Student: The target is a bacterial SCP orthologue domain-containing protein from Actinomycetota. Its site mixes greasy valines and prolines with arginines, glutamates and histidines. How can a 63-residue minibinder cover the nonpolar patches while satisfying the polar groups between them?

The target sequence is: MPARRRTDPEAGREALARWKADPASSGRTTTATAVRATLEELAERAPGHSVEVRVAPHGVVQCVEGPRHTRGTPPNVVETDAATWLSLAIGDLSWDDAVSAGRVRASGSRADLSALLPIVPASSLSSTL

The starting binder is: DDYYEYRRNYRRYARRLRRAIRRNPNPSLEFFYNWYRFFRSRGYEFPEFAKDYTDRRYGIYFI

Predicted starting complex, target first:
């Protein structure tokens, strides 16, 4: 079985720092790297199968301990776009604000990531690009 | 032992997924979400060929 880590943690932090410095100018590769690295970090900090986080178009992960899914539809899904996800991940956007603004679609009783955010606080990122 | 059976089941499930992709010329994202949940709920990684397929076709990498 291939054990694969797509994102080197240092490359992930560099991509995230570059994205934060200029989101509008960040290319697809930088954005995808940042999204995938933060999703991998989330799954490491909160391993499990009870919540599925989908960040279109770049990645999907399962996280958070809890009851296993039954067959078919997952019970807890978080869906959002890359810019919203990265803003949440660095703490520039709160979970409650994102949900209230319709920037995150959260379905299911356990689809609340507020306790796990931010993943990589903006204050921890280097500004030396 | 348990490791041997784990590997055999993984290979079997991965072959089933590869065949299911072949039989579905235009698979939906929901098709892949269902298979992703199938593998993950059993403690398996999603197979690399499927991760590569969804990345190439949809730009989505299933972690």
């Amino acid at each position: 079985m291939p054990a694969r880590r797509r994102t080197d943690p240092e490359a992930g932090r560099e991509a995230l720092a570059r994205w934060k410095a200029d989101p509008a100018s960040s290319g697809r590769t930088t954005t995808a790297t940042a999204v995938r690295a933060t999703l991998e970090e989330l799954a490491e900090r909160a391993p499990g199968h009870s919540v599925e986080v989908r960040v279109a178009p770049h990645g999907v992960v399962q996280c958070v301990e809890g009851p296993r899914h039954t067959r078919g539809t997952p019970p807890n899904v978080v869906e959002t776009d890359a810019a919203t996800w990265l803003s949440l991940a660095i703490g520039d956007l709160s979970w409650d604000d994102a949900v209230s603004a319709g920037r995150v679609r959260a379905s299911g009783s356990r689809a609340d990531l507020s306790a796990l955010l931010p993943i990589v606080p903006a204050s921890s990122l280097s500004s030396t690009l | 032992d348990d490791y041997y059976e784990y590997r055999r089941n993984y290979r079997r499930y991965a072959r089933r997924l590869r065949r299911a992709i072949r039989r579905n010329p235009n698979p939906s994202l929901e098709f892949f979400y269902n298979w992703y949940r199938f593998f993950r709920s059993r403690g398996y990684e999603f197979p690399e060929f499927a991760k590569d397929y969804t990345d190439r076709r949809y730009g989505i990498y299933f972690i």

Tutor: We can compare variants with the parent, the best design so far. Mutations are always in the binder. Every structure and every shift in binding here is computed, with no measurement to confirm it.

Student: How would you categorise tyrosine 33 to isoleucine with isoleucine 63 to leucine?

Tutor: Predicted affinity-neutral, so the parent stays. In helix 2, Ile33 keeps the target's Arg54 but loses its Val60. At the binder's tip, Leu63 trades target Leu39 for Ala3 and retains its backbone pairing with target Val60.

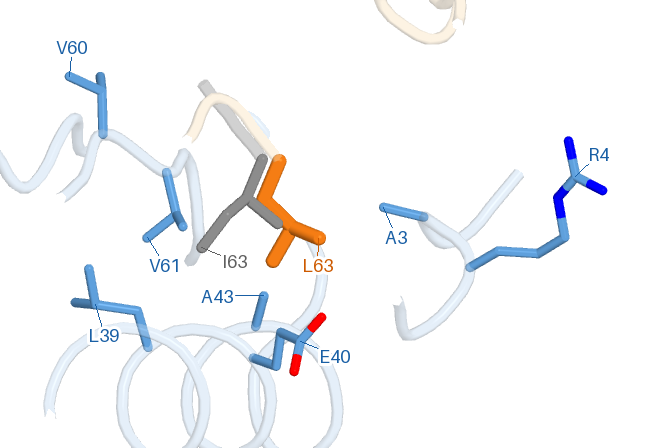
Isoleucine 63 to leucine near target Leu39, Glu40 and Val61, with the old side chain gray, the new orange and target residues blue. Here and below, any dashes link polar atoms that lie close in one sampled model; only those that persist from model to model count as bonds in the text.

Student: Is the variant with arginine 37 to methionine and tyrosine 58 to isoleucine predicted to bind better?

Tutor: No, comparably. Arg37 forms a salt bridge with target Glu52 but sits near the like-charged target Arg54. Methionine removes both attraction and repulsion, which may cancel, although the pose also shifts. Binder Tyr58 had little contact to lose.

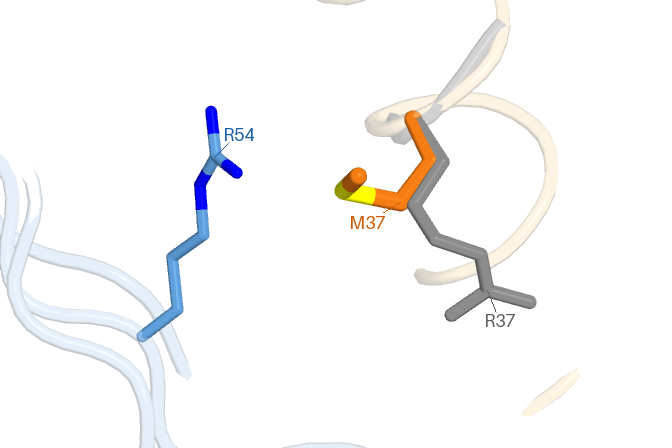
Arginine 37 to methionine beside target Arg54, with the old binder laid onto the new pose.

Student: What happens to binding with tyrosine 36 to phenylalanine and phenylalanine 62 to methionine?

Tutor: It probably deteriorates, and the model cannot place the binder reliably. In the parent, both rings rest against target Val60, and Tyr36 hydrogen-bonds to the backbone of target Gln62. Losing that hydroxyl may matter, but so may losing the Phe62 ring.

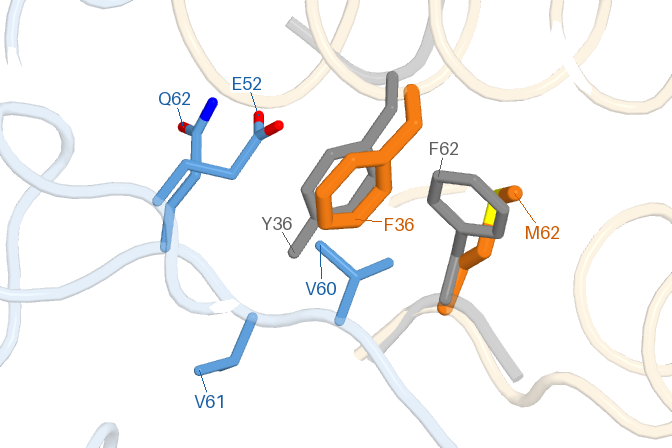
Tyrosine 36 to phenylalanine and phenylalanine 62 to methionine, around target Val60 and Gln62.

Student: Should I worry about glutamate 48 to arginine, tyrosine 61 to aspartate and isoleucine 63 to glutamate?

Tutor: Yes, binding is predicted to worsen, with no dependable pose. The binder's Glu48 pairs with target Arg4, which arginine would repel. Its tail residues Tyr61 and Ile63 lie along the target's strand, and a carboxylate at 63 would probably suit neither target Leu39 nor Glu40.

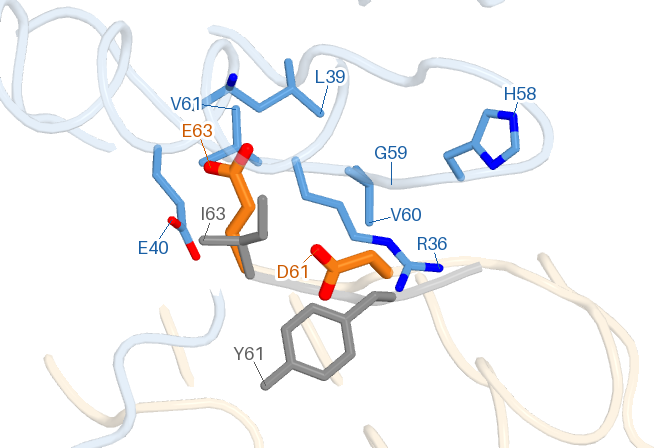
Tyrosine 61 to aspartate and isoleucine 63 to glutamate, laid onto the parent's pose near target Arg36, Leu39 and Glu40.

Student: Where do tyrosine 6 to leucine and tyrosine 44 to alanine fall?

Tutor: Affinity-neutral, by prediction. Tyr6 in helix 1 touches target Met1, and Tyr44 in a loop only grazes it. Neither replacement holds a contact, so both positions look peripheral.

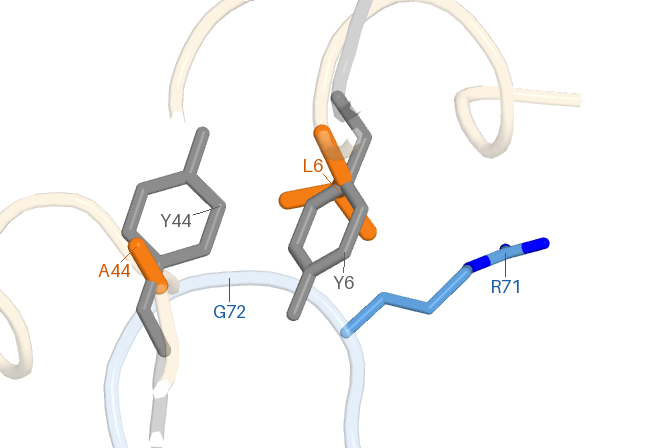
Tyrosine 6 to leucine and tyrosine 44 to alanine, with target Arg71 and Gly72 and the old binder laid onto the new pose.

Student: Do tyrosine 6 to isoleucine and tyrosine 33 to tryptophan make a better binder?

Tutor: No, a comparable one is predicted. Ile6 hardly reaches the target. The pose shifts, with the larger Trp33 leaving target Arg54 to cover Ala56, Pro57, Gly59 and Val60. Binder Tyr36 swaps its hydrogen bond from target Gln62 to Glu52, so contacts are mostly exchanged.

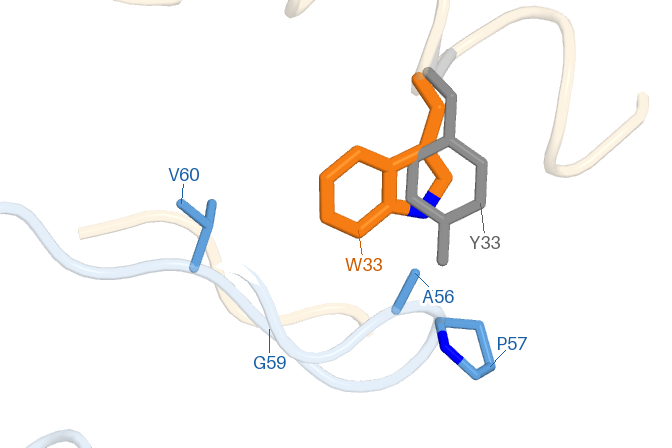
Tyrosine 33 to tryptophan near target Pro57 and Val60, with the old binder laid onto the new pose.

Student: What do tyrosine 33 to lysine and tyrosine 36 to lysine do?

Tutor: Binding probably deteriorates, and the pose becomes uncertain. Both rings cover target Val60. Flexible, charged lysines would likely shield it poorly while bringing positive charge toward target Arg54.

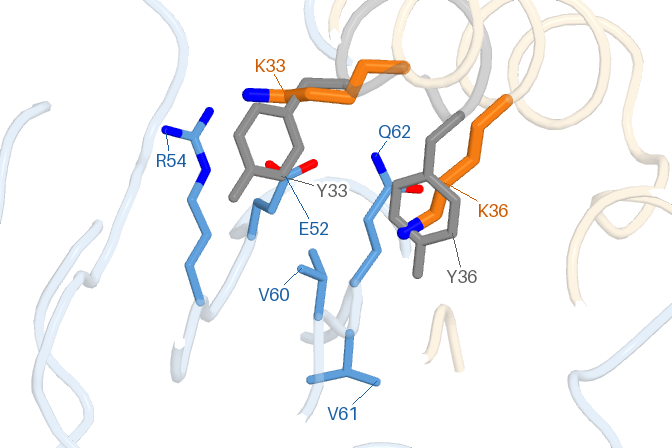
Tyrosines 33 and 36 to lysine, around target Arg54, Val60 and Gln62.

Student: I'm worried serine 41 to glycine with isoleucine 60 to phenylalanine might wreck binding. Should I be?

Tutor: No, the predictions favor it, and it becomes the parent. Gly41 keeps the backbone hydrogen bond to target Arg68. In the tail, Phe60 loses isoleucine's backbone bond to target Pro57 but spreads across target Pro57, His58, Gly59 and Val60. That wider coverage may help, though the mutations come together.

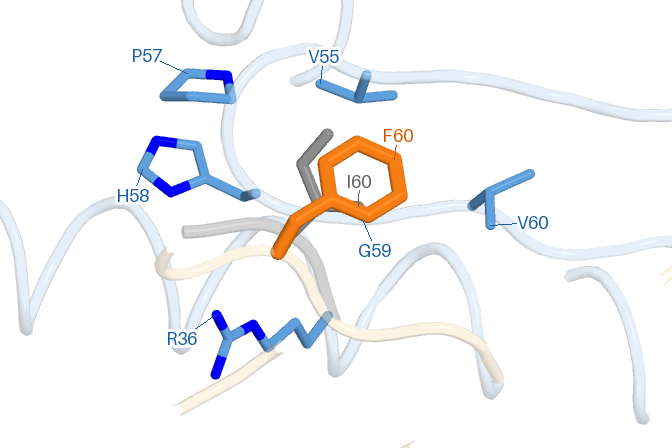
Isoleucine 60 to phenylalanine beside target Pro57, His58, Gly59 and Val60.

Student: How would you class tyrosine 44 to phenylalanine with phenylalanine 60 to isoleucine?

Tutor: Predicted affinity-reducing. Binder position 44 has no lasting contact either way, while Ile60 reaches only target Pro57. This supports the idea that coverage at binder position 60 matters.

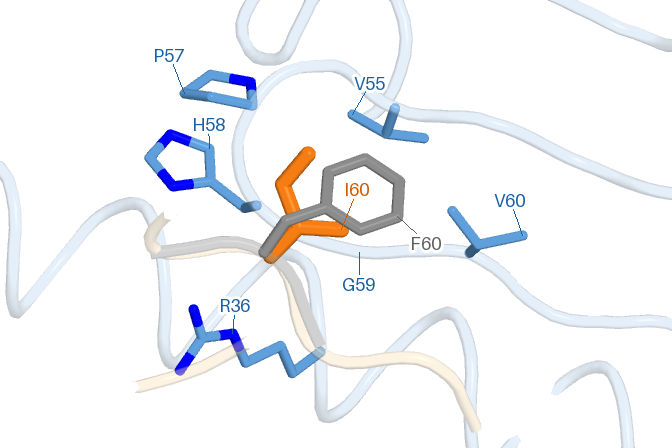
Phenylalanine 60 to isoleucine beside the target stretch from Pro57 to Val60.

Student: Is aspartate 55 to leucine with phenylalanine 60 to leucine predicted to be better?

Tutor: No, comparable, so neither is kept. Leu60 still covers target Pro57, His58 and Gly59, suggesting that reach matters more than aromaticity. In helix 3, Leu55 gives up a salt bridge to target Arg36 without evident cost.

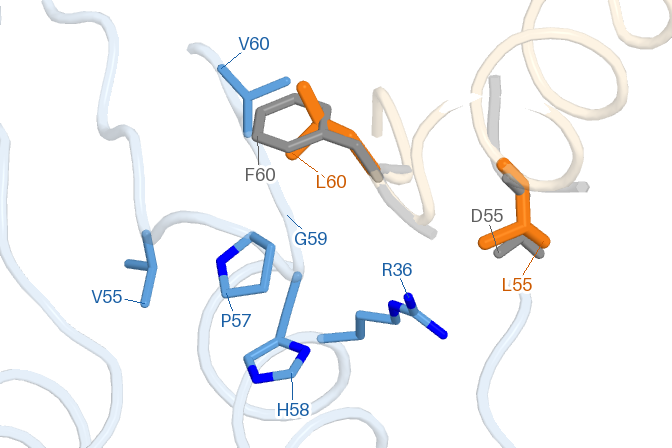
Phenylalanine 60 to leucine and aspartate 55 to leucine, near target Arg36, Pro57 and His58.

Student: What happens with tyrosine 33 to tryptophan, phenylalanine 62 to asparagine and isoleucine 63 to valine?

Tutor: Binding probably deteriorates sharply, and no trustworthy pose emerges. All three binder positions meet the target's strand around Val60. Small, polar Asn62 is a plausible culprit because it removes nonpolar cover, but it isn't isolated.

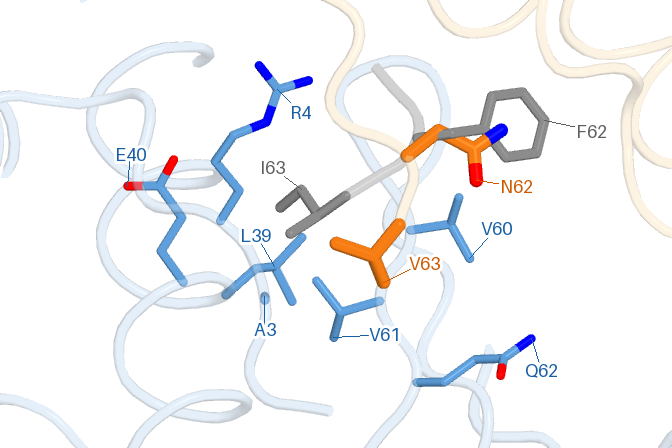
Isoleucine 63 to valine and phenylalanine 62 to asparagine, near target Leu39, Val60 and Val61.

Student: Should tyrosine 36 to arginine with isoleucine 63 to valine concern me?

Tutor: Yes, predicted binding worsens. The binder's new Arg36 gains a salt bridge to target Glu52 but loses target Val60 and the bond to the Gln62 backbone. Val63 keeps its backbone pairing yet no longer reaches target Leu39. The new charge pair apparently cannot cover those losses.

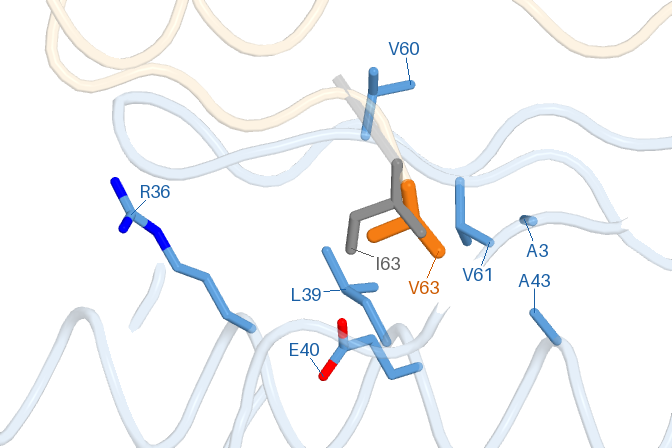
Isoleucine 63 to valine among target Leu39, Glu40, Val60 and Val61.

Student: Which category fits arginine 40 to proline, glycine 43 to serine and glutamate 48 to serine?

Tutor: Strongly affinity-reducing in the prediction, with the binder's placement in doubt. Its Arg40 lies against target Gln62, and proline there could distort helix 2. Ser43 replaces a flexible loop glycine, and Ser48 cannot form the salt bridge to target Arg6. Their shares cannot be separated.

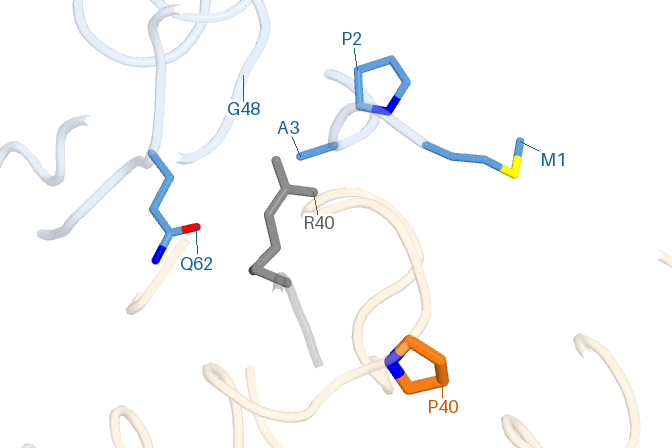
Arginine 40 to proline, laid onto the parent's pose near target Gly48 and Gln62.

Student: Does arginine 37 to phenylalanine with isoleucine 63 to valine come out ahead?

Tutor: No, it is predicted comparable. Phe37 exchanges the salt bridge to target Glu52 for broad contact with the target loop from His69 to Pro74. Val63 again loses target Leu39. Its tolerance here points to binder position 36 as the likelier problem in the earlier Val63 pair.

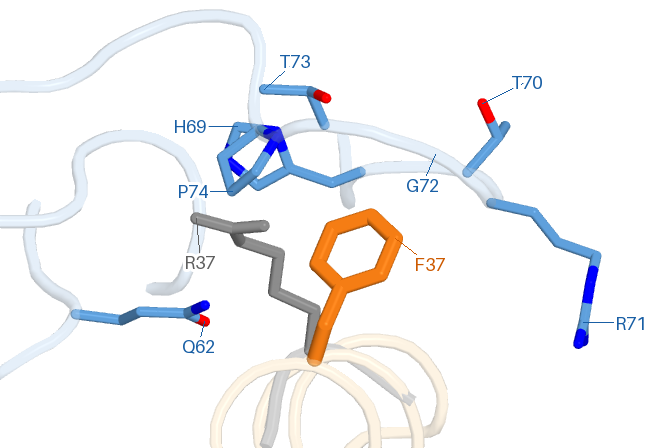
Arginine 37 to phenylalanine beside target His69, Thr70, Arg71 and Pro74.

Student: How does binding respond to arginine 40 to tyrosine with aspartate 55 to leucine?

Tutor: It probably improves, and this becomes the parent. Tyr40 keeps target Gln62 and trades a backbone bond to target Arg68 for a backbone bond and side-chain contact with target His49. Leu55 only brushes target Arg36 and appeared earlier in a neutral pair, so the ring is the likelier contributor.

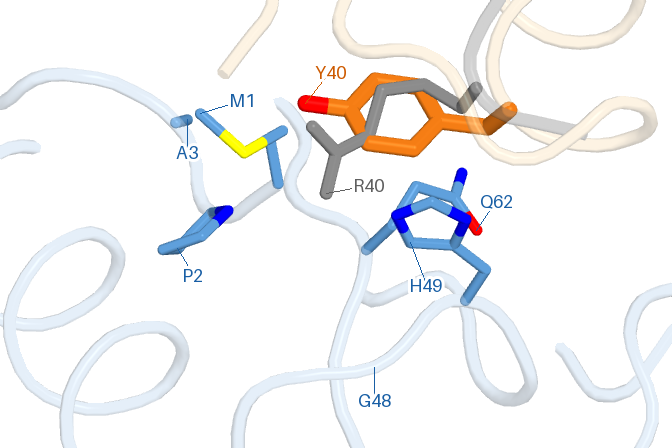
Arginine 40 to tyrosine near target His49 and Gln62.

Student: Could aspartate 52 to glutamate with tyrosine 61 to isoleucine spoil things?

Tutor: No, predicted binding seems unchanged. The binder's Glu52 preserves the salt bridge to target Arg6. Ile61 loses a hydrogen bond to target Glu40 but still touches the target's Arg6 and Arg36 and pairs with its His58 and Val60 backbone. The hydroxyl looks dispensable.

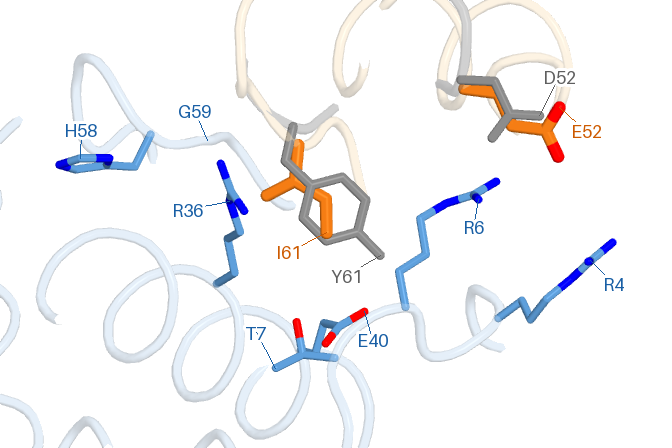
Tyrosine 61 to isoleucine and aspartate 52 to glutamate, near target Arg6, Arg36 and Glu40.

Student: How would you categorise arginine 37 to asparagine with glycine 41 to methionine?

Tutor: Predicted affinity-reducing. Short Asn37 loses the salt bridge to target Glu52 without the substitute contacts that methionine or phenylalanine made. Met41 loses the backbone bond to target Arg68, perhaps through bulk, and binder Tyr40 loses its bond to target His49.

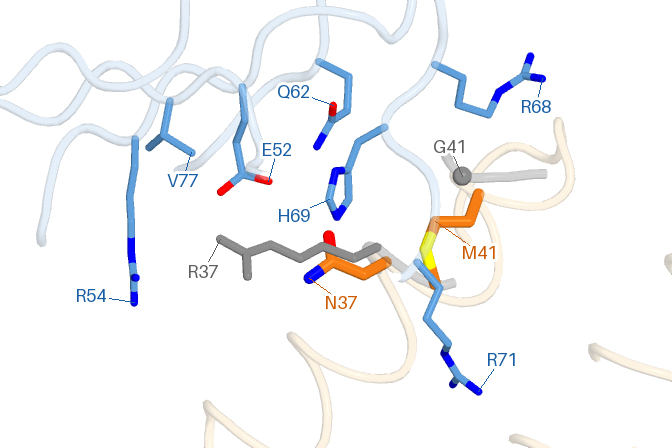
Arginine 37 to asparagine and glycine 41 to methionine, near target Glu52, Arg68 and His69.

Student: Are phenylalanine 31 to methionine, tyrosine 40 to histidine and glutamate 48 to isoleucine predicted to bind better together?

Tutor: Yes, and all three enter the parent. His40 lies against target His49 and Gln62 and hydrogen-bonds to both, so a compact polar ring may suit them. Met31 makes no sustained contact, and Ile48 abandons salt bridges to target Arg4 and Arg6. Contacts don't explain any benefit from those two.

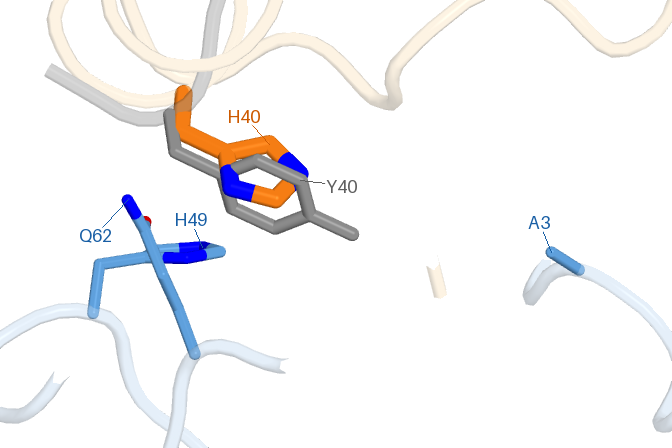
Tyrosine 40 to histidine near target Ala3, His49 and Gln62.

Student: What follows from tyrosine 33 to tryptophan with leucine 55 to methionine?

Tutor: Binding probably deteriorates. Tyr33 spans target Glu52, Arg54 and Val60, whereas Trp33 keeps only Arg54. Met55 moves from target Arg6 to Arg36. Lost cover on target Val60 may matter, since tryptophan retained it when tolerated earlier, though isoleucine lost it without evident harm.

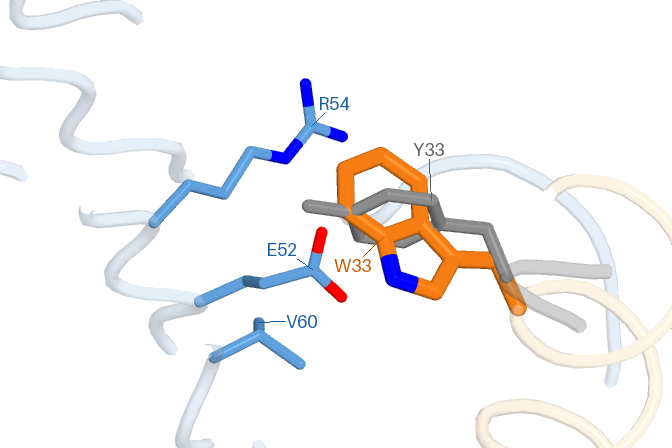
Tyrosine 33 to tryptophan near target Glu52, Arg54 and Val60.

Student: Which design is best overall?

Tutor: The parent carrying Met31, His40, Gly41, Ile48, Leu55 and Phe60, which is predicted to bind far better than the start, in a confidently modelled pose.

Its sequence is: DDYYEYRRNYRRYARRLRRAIRRNPNPSLEMFYNWYRFFHGRGYEFPIFAKDYTLRRYGFYFI

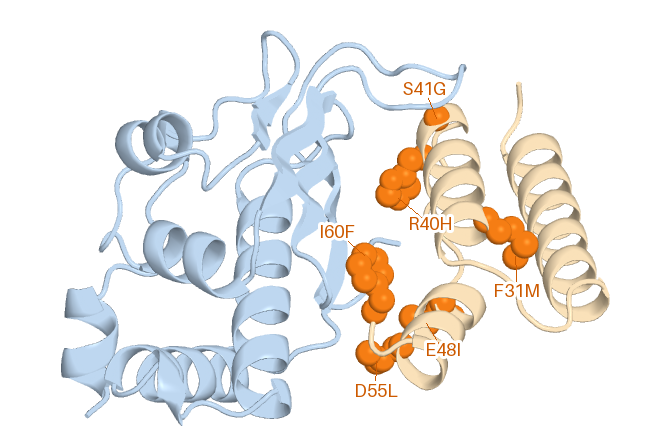
The final complex, with the target pale blue, the binder pale orange and side chains that differ from the start as orange spheres.

Student: So what does this target want?

Tutor: The predictions favor a nonpolar binder tail whose backbone pairs with the target's strand. Binder position 60 wants enough reach to cover target Pro57 and its neighbours, as phenylalanine or leucine has. Position 61 accepts tyrosine or isoleucine, 62 is best left as phenylalanine, and 63 takes an aliphatic side chain.

In helix 2, they favor Tyr33 and Tyr36 over target Val60, with Tyr36 bonding to the target's Gln62 backbone. Position 37 suits arginine or a large nonpolar residue, 40 a polar ring beside target His49 and Gln62, and 41 something small. An acid at binder position 52 pairs with target Arg6, while those at 48 and 55 appear expendable.

They disfavor charges replacing the helix 2 tyrosines, polar or acidic replacements in the tail, and proline at binder position 40, although each of those lessons comes from combined mutations.